Scientist: How does a binder grip a protein surface where acidic side chains, which favor water, lie among aromatic rings, which favor burial? Our target is the divalent-cation tolerance protein CutA, and our binder is a nanobody.

The target sequence: MAEILTVLTTTGSQEEAQTLAAGAIERRVAACAQISGPVTSVYRWEGTVQTDAEWQVLFKTSGQRYEALETYLREAHSYDVPEIVATEVVRGSADYLRWVAEETRPAQPS

The starting nanobody: QVQLQESGGGLVQAGGSLRLSCAASGRTDSVYGMGWFRQAPGKEREFVATISWKKGITYYTDSVKGRFTISRDNAKNTVYLQMNSLKPDDTAVYYCAASGNAFFPSASPNKYDYWGQGTQVTVSS

Co-folded model of the target and the binder:
Amino acid sequence: MAEILTVLTTTGSQEEAQTLAAGAIERRVAACAQISGPVTSVYRWEGTVQTDAEWQVLFKTSGQRYEALETYLREAHSYDVPEIVATEVVRGSADYLRWVAEETRPAQPS
Amino acid sequence: QVQLQESGGGLVQAGGSLRLSCAASGRTDSVYGMGWFRQAPGKEREFVATISWKKGITYYTDSVKGRFTISRDNAKNTVYLQMNSLKPDDTAVYYCAASGNAFFPSASPNKYDYWGQGTQVTVSS
Repeated sequence: MAEILTVLTTTGSQEEAQTLAAGAIERRVAACAQISGPVTSVYRWEGTVQTDAEWQVLFKTSGQRYEALETYLREAHSYDVPEIVATEVVRGSADYLRWVAEETRPAQPS
Repeated sequence: QVQLQESGGGLVQAGGSLRLSCAASGRTDSVYGMGWFRQAPGKEREFVATISWKKGITYYTDSVKGRFTISRDNAKNTVYLQMNSLKPDDTAVYYCAASGNAFFPSASPNKYDYWGQGTQVTVSS
């Protein structure tokens, strides 16, 4: 049974969200990336409450590819401290989960 | 505690080019990135371009994409805006801005803590 994860990140623009999504698919570190937004983010930074518009990118990937996805996001994401948070998929439709596993296999075995 | 100084504005004919510079001084180790905004008379301040400081990742407003290029020189704590194929609609005061927020870049002026005094760019037809 292959481990499947959803991984969430947020960006400061729709353009960046699209760039991160496309790059993850091209590299086969995610099978799918869904972009939503704008969302209102409320948080404290250096003692002051901030309210910002942000865009969410939700990736579907396999546990085997998570480290590659995180590495890609750390390099490509413009934030110094990007949100990269994984949640385990405990149940899903079998054909969909199989597709996620298949689309995240590395493109070229040695 | 960060001071920003713009330079390079001026008068140019449509189709021409200008290069703006913005030098940062002071506590520049607290800067996460820089950007350019512009304000034409009677209009609200508009996002133009932004660059993250550490990674050099850039974003642009749609109306300047393909014509303007933002870049940085970290050794000089300076960002540049190369403006090509200028149009009369690009006429504005251009402001350099810097952010002390680790969640950068952003098109929102609220993310920018430090602002320059502005430099005039005028594009004649």

Colleague: Every structure and binding effect here is a computer prediction, not a measurement. Numbering runs sequentially along each chain, without an antibody scheme. Each mutant derives from the parent sequence, the best nanobody so far. The starting one has no reliably modelled position on CutA.

Scientist: Would lysine 55 to arginine in CDR2, with asparagine 101 to arginine in CDR3, tighten or loosen the grip?

Colleague: Loosen it, by prediction. The placement stays uncertain, so contacts cannot explain why.

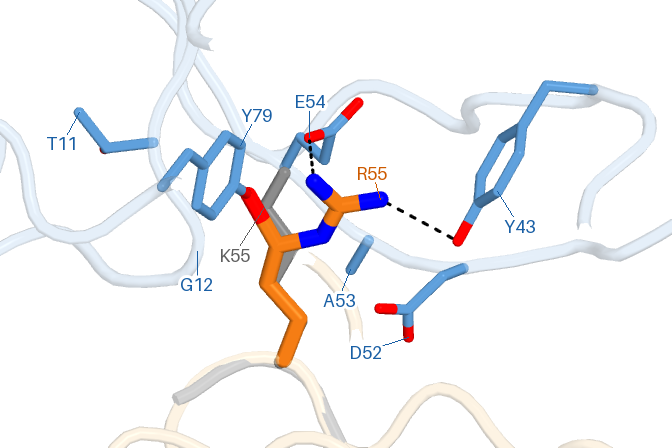
Lysine 55 to arginine near CutA's Tyr43, Asp52 and Glu54, with the old binder overlaid on the new pose, the old side chain gray, the new orange and target residues blue. The close-ups each come from a single predicted structure, whose polar contacts are dashed; a bond that most other predictions lack is treated as absent in the text.

Scientist: Is binding preserved, improved or reduced following serine 52 to lysine in CDR2 and phenylalanine 103 to leucine in CDR3?

Colleague: Reduced, as modelled. Again there is no dependable interface to interpret.

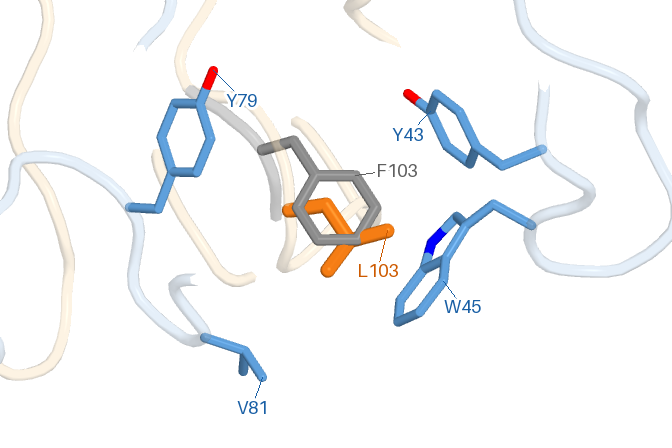
Phenylalanine 103 to leucine near CutA's Trp45 and Val81.

Scientist: Would tyrosine 32 to histidine in CDR1, with tyrosine 59 to asparagine in CDR2, compromise the hold?

Colleague: Unlikely; the predicted hold stays about the same. His32 lies against CutA's Asp80 and hydrogen-bonds to it, while Asn59 grazes its Ser13. With no clear gain, the parent sequence stays.

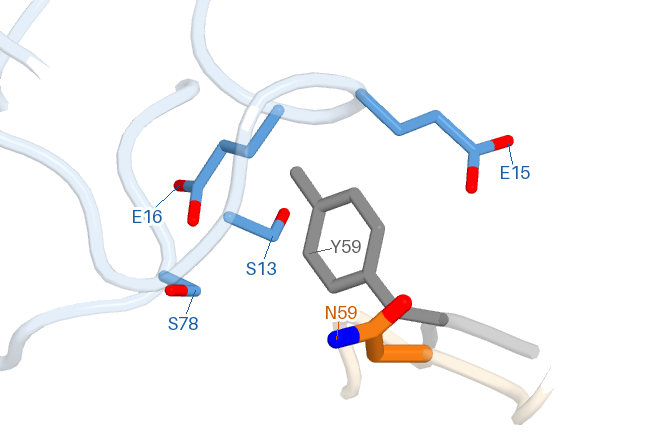
Tyrosine 59 to asparagine near CutA's Ser13, Glu15 and Glu16.

Scientist: Would the nanobody bind better or worse after asparagine 101 to glycine?

Colleague: Worse, the prediction says. Glycine may make CDR3 floppier, but no trustworthy structure supports that.

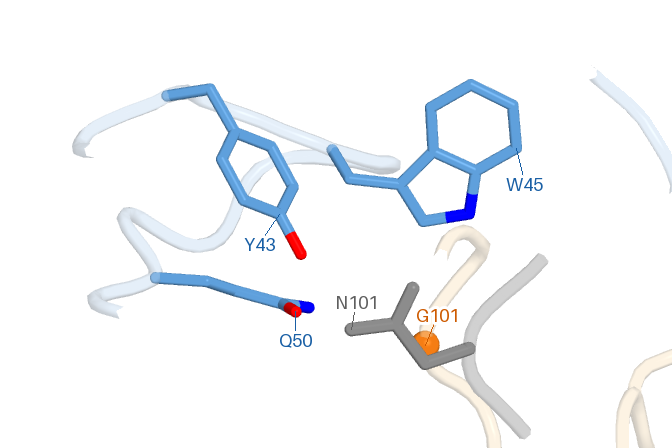
Asparagine 101 to glycine near CutA's Tyr43 and Trp45.

Scientist: Would the proline 105 to phenylalanine mutant bind less well than the parent sequence?

Colleague: No, it is predicted to bind better, and becomes the parent sequence. The nanobody now has a defined position, with Phe105 of CDR3 against CutA's Tyr79. Burying ring against ring plausibly helps, as might freeing the backbone from proline.

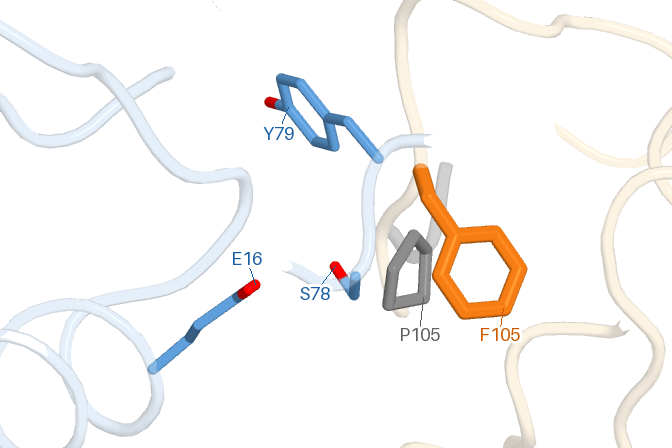
Proline 105 to phenylalanine near CutA's Ser78 and Tyr79.

Scientist: Is isoleucine 57 to glutamate, in CDR2, deleterious?

Colleague: Yes, severely so in the model. Ile57 rests on CutA's Ala76 and Ser78, whereas the mutant cannot be placed reliably. Burying a negative charge there is probably costly.

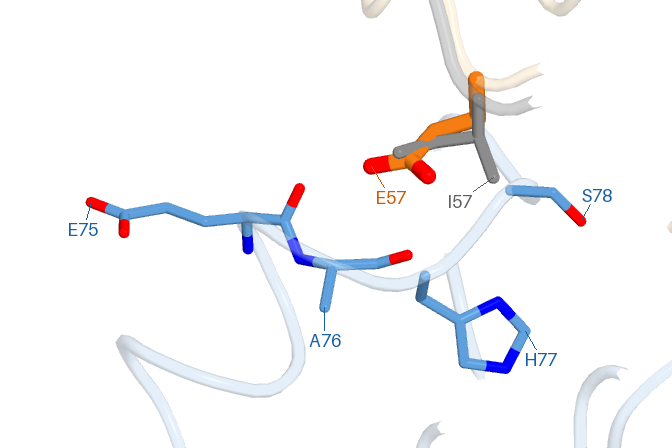
Isoleucine 57 to glutamate near CutA's Ala76 and Ser78.

Scientist: Would serine 52 to arginine, with alanine 102 to glutamine in CDR3, tighten or loosen the grip?

Colleague: Loosen it, as computed. Ser52 touches CutA's Ser78, and Ala102 makes backbone-to-backbone hydrogen bonds with its Asp80 and Val81. The mutant's position becomes uncertain, perhaps because one or both longer side chains crowd this close fit.

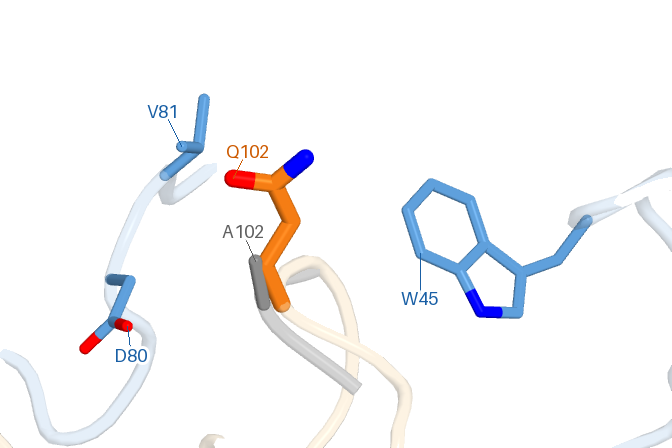
Alanine 102 to glutamine near CutA's Trp45, Asp80 and Val81.

Scientist: Is binding preserved, improved or reduced following lysine 54 to arginine in CDR2 and phenylalanine 103 to isoleucine?

Colleague: Improved, by prediction, and both carry forward. Arg54 keeps the salt bridge to CutA's Asp80. Ile103 keeps the target's Trp45 and Val81 and adds its Tyr43, which the binder's Phe104 releases. CutA's Trp45 also gains a hydrogen bond with the binder's Gly100 backbone and contact with its Ala102. The loop may sit more snugly, though either mutation could be responsible.

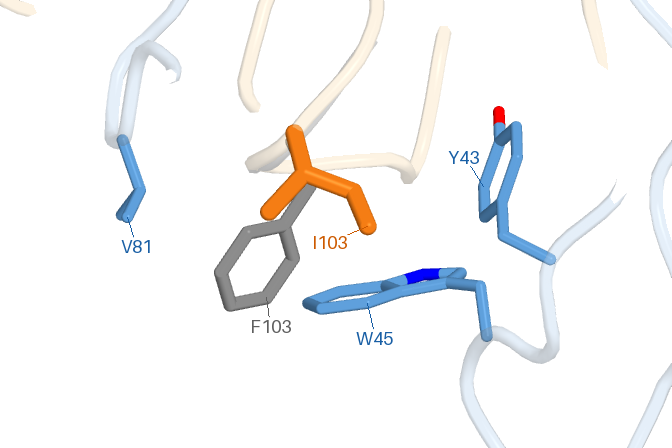
Phenylalanine 103 to isoleucine near CutA's Tyr43, Trp45 and Val81.

Scientist: Would isoleucine 57 to phenylalanine, with phenylalanine 104 to arginine in CDR3, compromise the hold?

Colleague: Yes, the model suggests so. Arg104 trades CutA's Gly12 for its Tyr43 and forms salt bridges with its Asp52 and Glu54, while Phe57 adds the target's His77. But the binder's Ser52 and Tyr59 lose their packing, so the larger ring may displace CDR2.

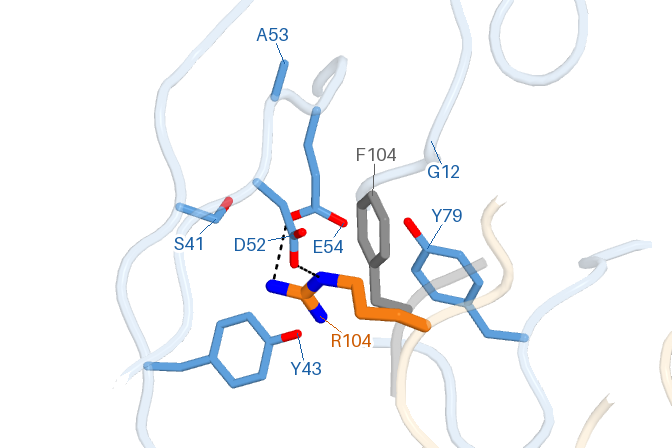
Phenylalanine 104 to arginine near CutA's Tyr43, Asp52 and Glu54.

Scientist: Would binding be better or worse after phenylalanine 104 to arginine alone?

Colleague: Worse, as predicted. The same salt bridges form, but they may not repay the cost of stripping water from the charges and removing a ring from CutA's Gly12 and Tyr79.

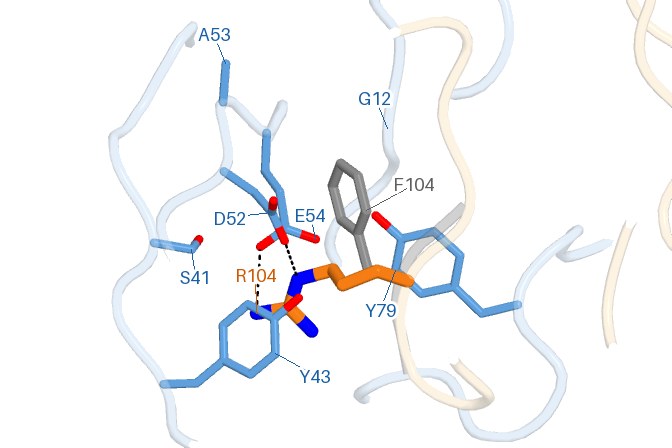
Phenylalanine 104 to arginine near CutA's Gly12, Glu54 and Tyr79.

Scientist: Would phenylalanine 104 to arginine plus alanine 107 to arginine, also in CDR3, bind less well than the parent sequence?

Colleague: No, better in the model, and both are kept. Ala107 has no lasting contact, whereas Arg107 hydrogen-bonds to CutA's Ser13 and pairs with its acidic Glu15. Arg104 makes its salt bridges, though the binder's Gly100 loses its hydrogen bond. Since Arg104 alone is unfavorable, Arg107 appears to tip the balance.

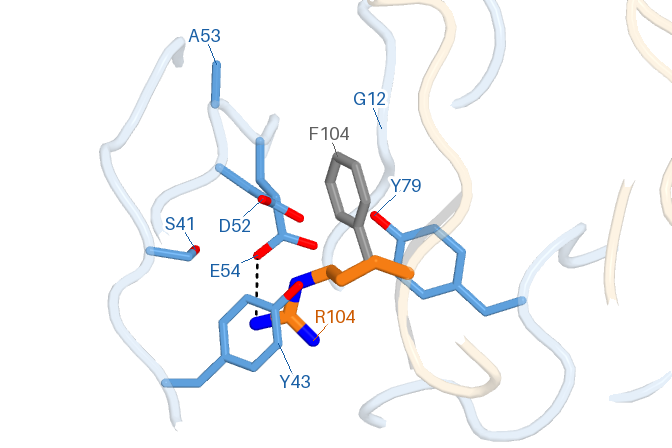
Phenylalanine 104 to arginine near CutA's Asp52, Glu54 and Tyr79.

Scientist: Is serine 52 to proline, with arginine 107 to leucine, deleterious?

Colleague: Yes, predicted binding falls sharply. Pro52 still meets CutA's Ser78, but uncharged Leu107 gives up its Ser13 and Glu15. The binder's Ile57 and Tyr59 also lose packing, so both mutations may contribute.

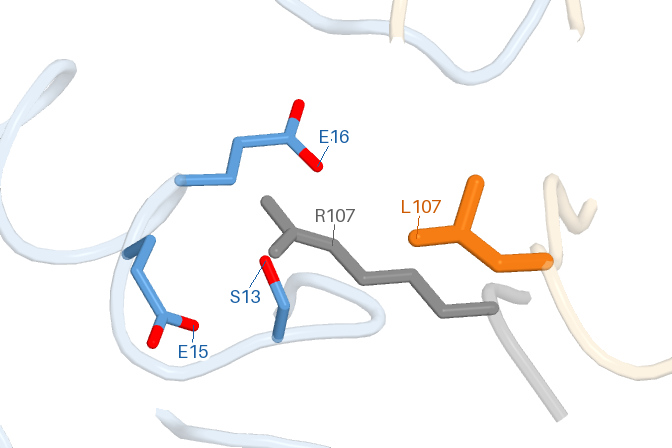
Arginine 107 to leucine near CutA's Ser13 and Glu15.

Scientist: Would isoleucine 57 to leucine, with lysine 111 to histidine in CDR3, tighten or loosen the grip?

Colleague: Loosen it greatly, by prediction. Leu57 only skims CutA from Glu75 to Ser78. Lys111 bonds to the target's Thr51 backbone and forms a salt bridge with its Asp52; the shorter, mostly neutral histidine loses both, though it hydrogen-bonds to that aspartate. Shape and charge could each matter.

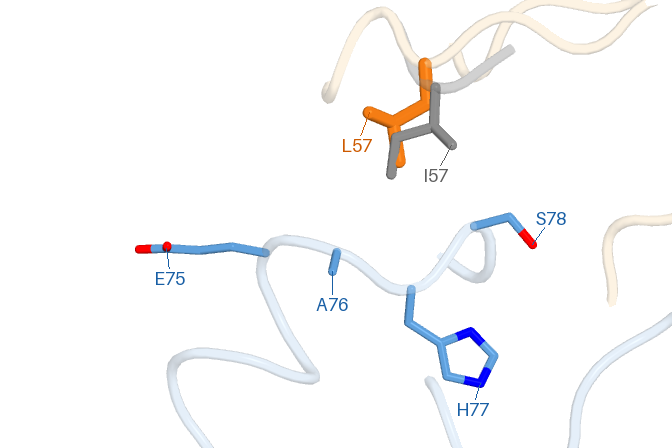
Isoleucine 57 to leucine near CutA's Glu75 through Ser78.

Scientist: Is binding preserved, improved or reduced following alanine 102 to proline and isoleucine 103 back to phenylalanine?

Colleague: Improved, as computed, and both enter the parent sequence. Pro102 retains alanine's backbone bonds and contact with CutA's Trp45, while binder positions 101 and 103 let go of the target's Tyr43. Contacts don't explain the gain; proline may stiffen the loop in its bound shape.

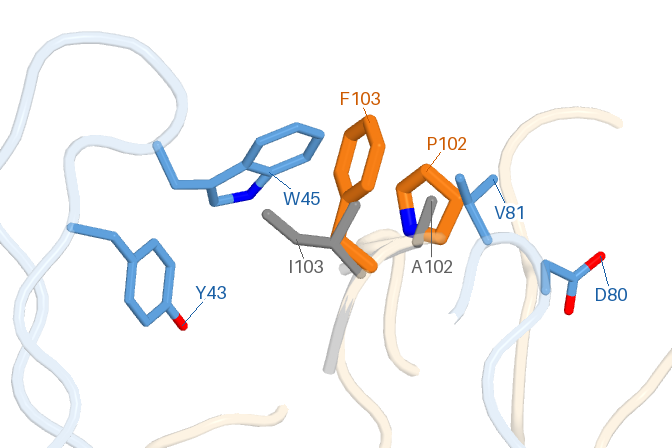
Alanine 102 to proline and isoleucine 103 to phenylalanine near CutA's Trp45, Asp80 and Val81.

Scientist: Would phenylalanine 103 to tyrosine, with arginine 107 to alanine, compromise the hold?

Colleague: Yes, a large loss is expected. Tyr103 still covers CutA's Trp45 and Val81, but Ala107 falls short of its Ser13 and Glu15. That suggests the arginine is missed, without clearing the added hydroxyl.

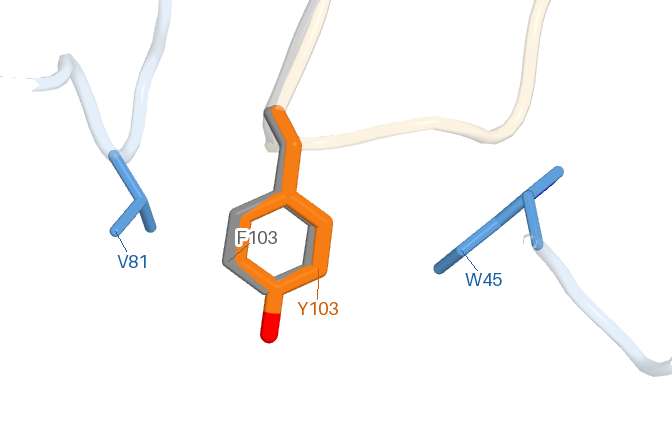
Phenylalanine 103 to tyrosine near CutA's Trp45 and Val81.

Scientist: Would binding be better or worse after isoleucine 57 to methionine and proline 102 to leucine?

Colleague: Far worse, in the model. Both compact originals lie against CutA, and the mutant finds no convincing placement. Extra bulk or flexibility at either site could be responsible.

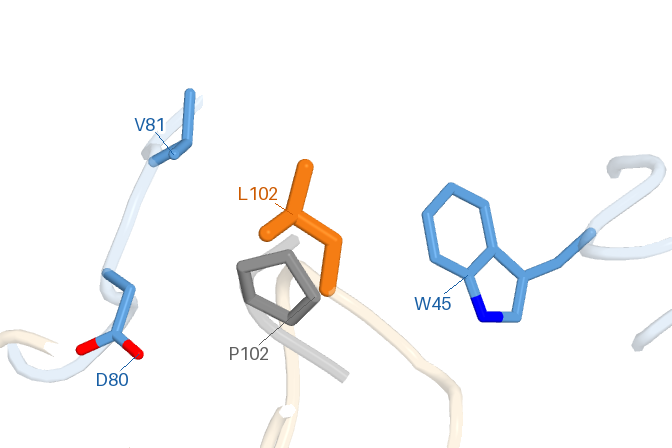
Proline 102 to leucine near CutA's Trp45, Asp80 and Val81.

Scientist: Would a mutant with proline 102 to alanine and arginine 107 to tyrosine bind less well?

Colleague: Yes, much less well, by prediction. Ala102 keeps the backbone bonds but leaves CutA's Trp45. Tyr107 hydrogen-bonds to the target's Ser13 yet offers no charge to its Glu15, hinting that the hydrogen bond alone is insufficient.

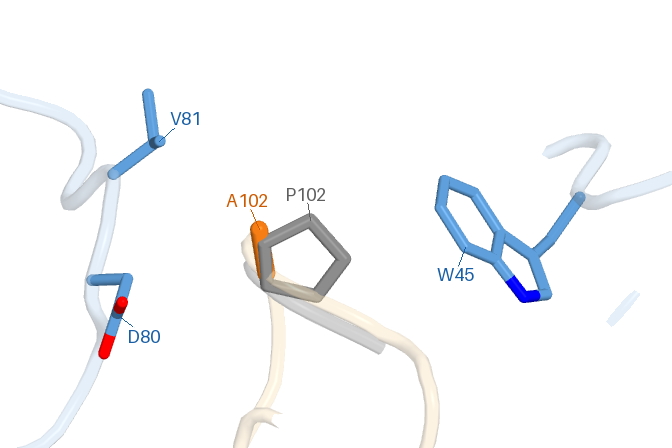
Proline 102 to alanine near CutA's Trp45, Asp80 and Val81.

Scientist: Is lysine 55 to isoleucine, with arginine 107 to tyrosine, deleterious?

Colleague: Yes, strongly, as modelled. Lys55 hydrogen-bonds to the backbone of CutA's Arg74, His77 and Tyr79, around a helix end where exposed carbonyls should welcome a positive charge. Ile55 merely leans on the target's Ala76 and His77, and Tyr107 just brushes its Gly12 and Ser13.

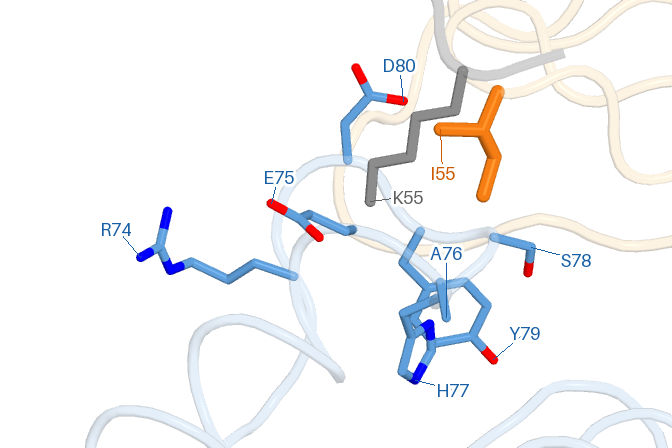
Lysine 55 to isoleucine near CutA's Arg74, His77 and Tyr79.

Scientist: Would lysine 55 to valine, with proline 102 to alanine, tighten or loosen the grip?

Colleague: Loosen it greatly, the prediction says. Val55 touches CutA's Ala76 but cannot replace lysine's hydrogen bonds, and Ala102 again loses the target's Trp45. The binder's Ile57 and Tyr59 shed packing too, and new hydrogen bonds elsewhere apparently cannot compensate.

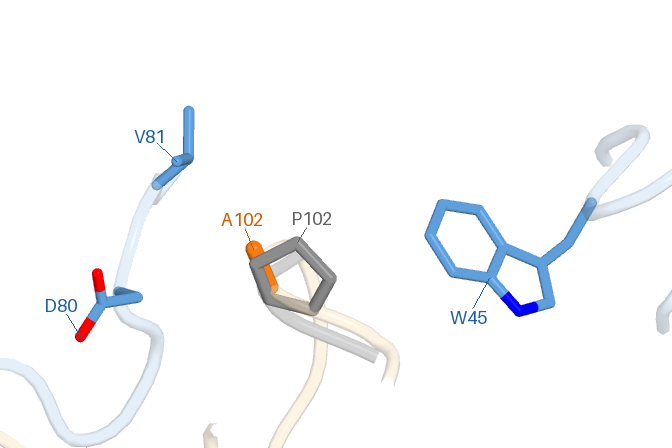
Proline 102 to alanine beside CutA's Trp45, Asp80 and Val81.

Scientist: Which design is best overall?

Colleague: The one that adds Arg54, Pro102, Arg104, Phe105 and Arg107 in place of the starting residues. It is predicted to bind far better than the start, with a confidently modelled interface.

Its sequence: QVQLQESGGGLVQAGGSLRLSCAASGRTDSVYGMGWFRQAPGKEREFVATISWRKGITYYTDSVKGRFTISRDNAKNTVYLQMNSLKPDDTAVYYCAASGNPFRFSRSPNKYDYWGQGTQVTVSS

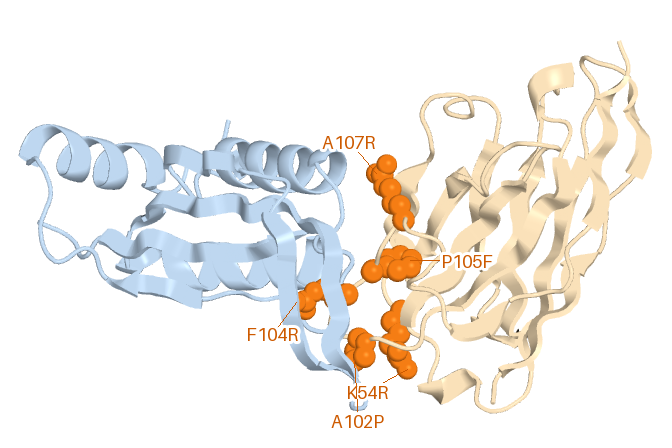
The final complex, with CutA pale blue, the nanobody pale orange and side chains that differ from the start as orange spheres.

Scientist: So what does CutA want from a binder?

Colleague: The predictions favor a nonpolar CDR3 core: Pro102 and Phe103 against CutA's Trp45, backbone pairing with its Asp80 and Val81, and the binder's Phe105 against the target's Tyr79. In CDR2, they favor a small Ser52 and a branched Ile57 against CutA's Ser78.

Around that core they favor long, positive side chains: Arg107 for CutA's Glu15, Lys111 for its Asp52, Arg54 for its Asp80 and Lys55 for its helix end. Arg104 pairs with the target's Asp52 and Glu54, but features in a gain only alongside Arg107, so a new salt bridge is no guarantee.

They argue against an acidic residue at binder position 57. Less directly, since the mutations come in pairs, they also discourage reshaping that isoleucine, putting long side chains at 52 or 102, and removing the positive charge at 55, 107 or 111.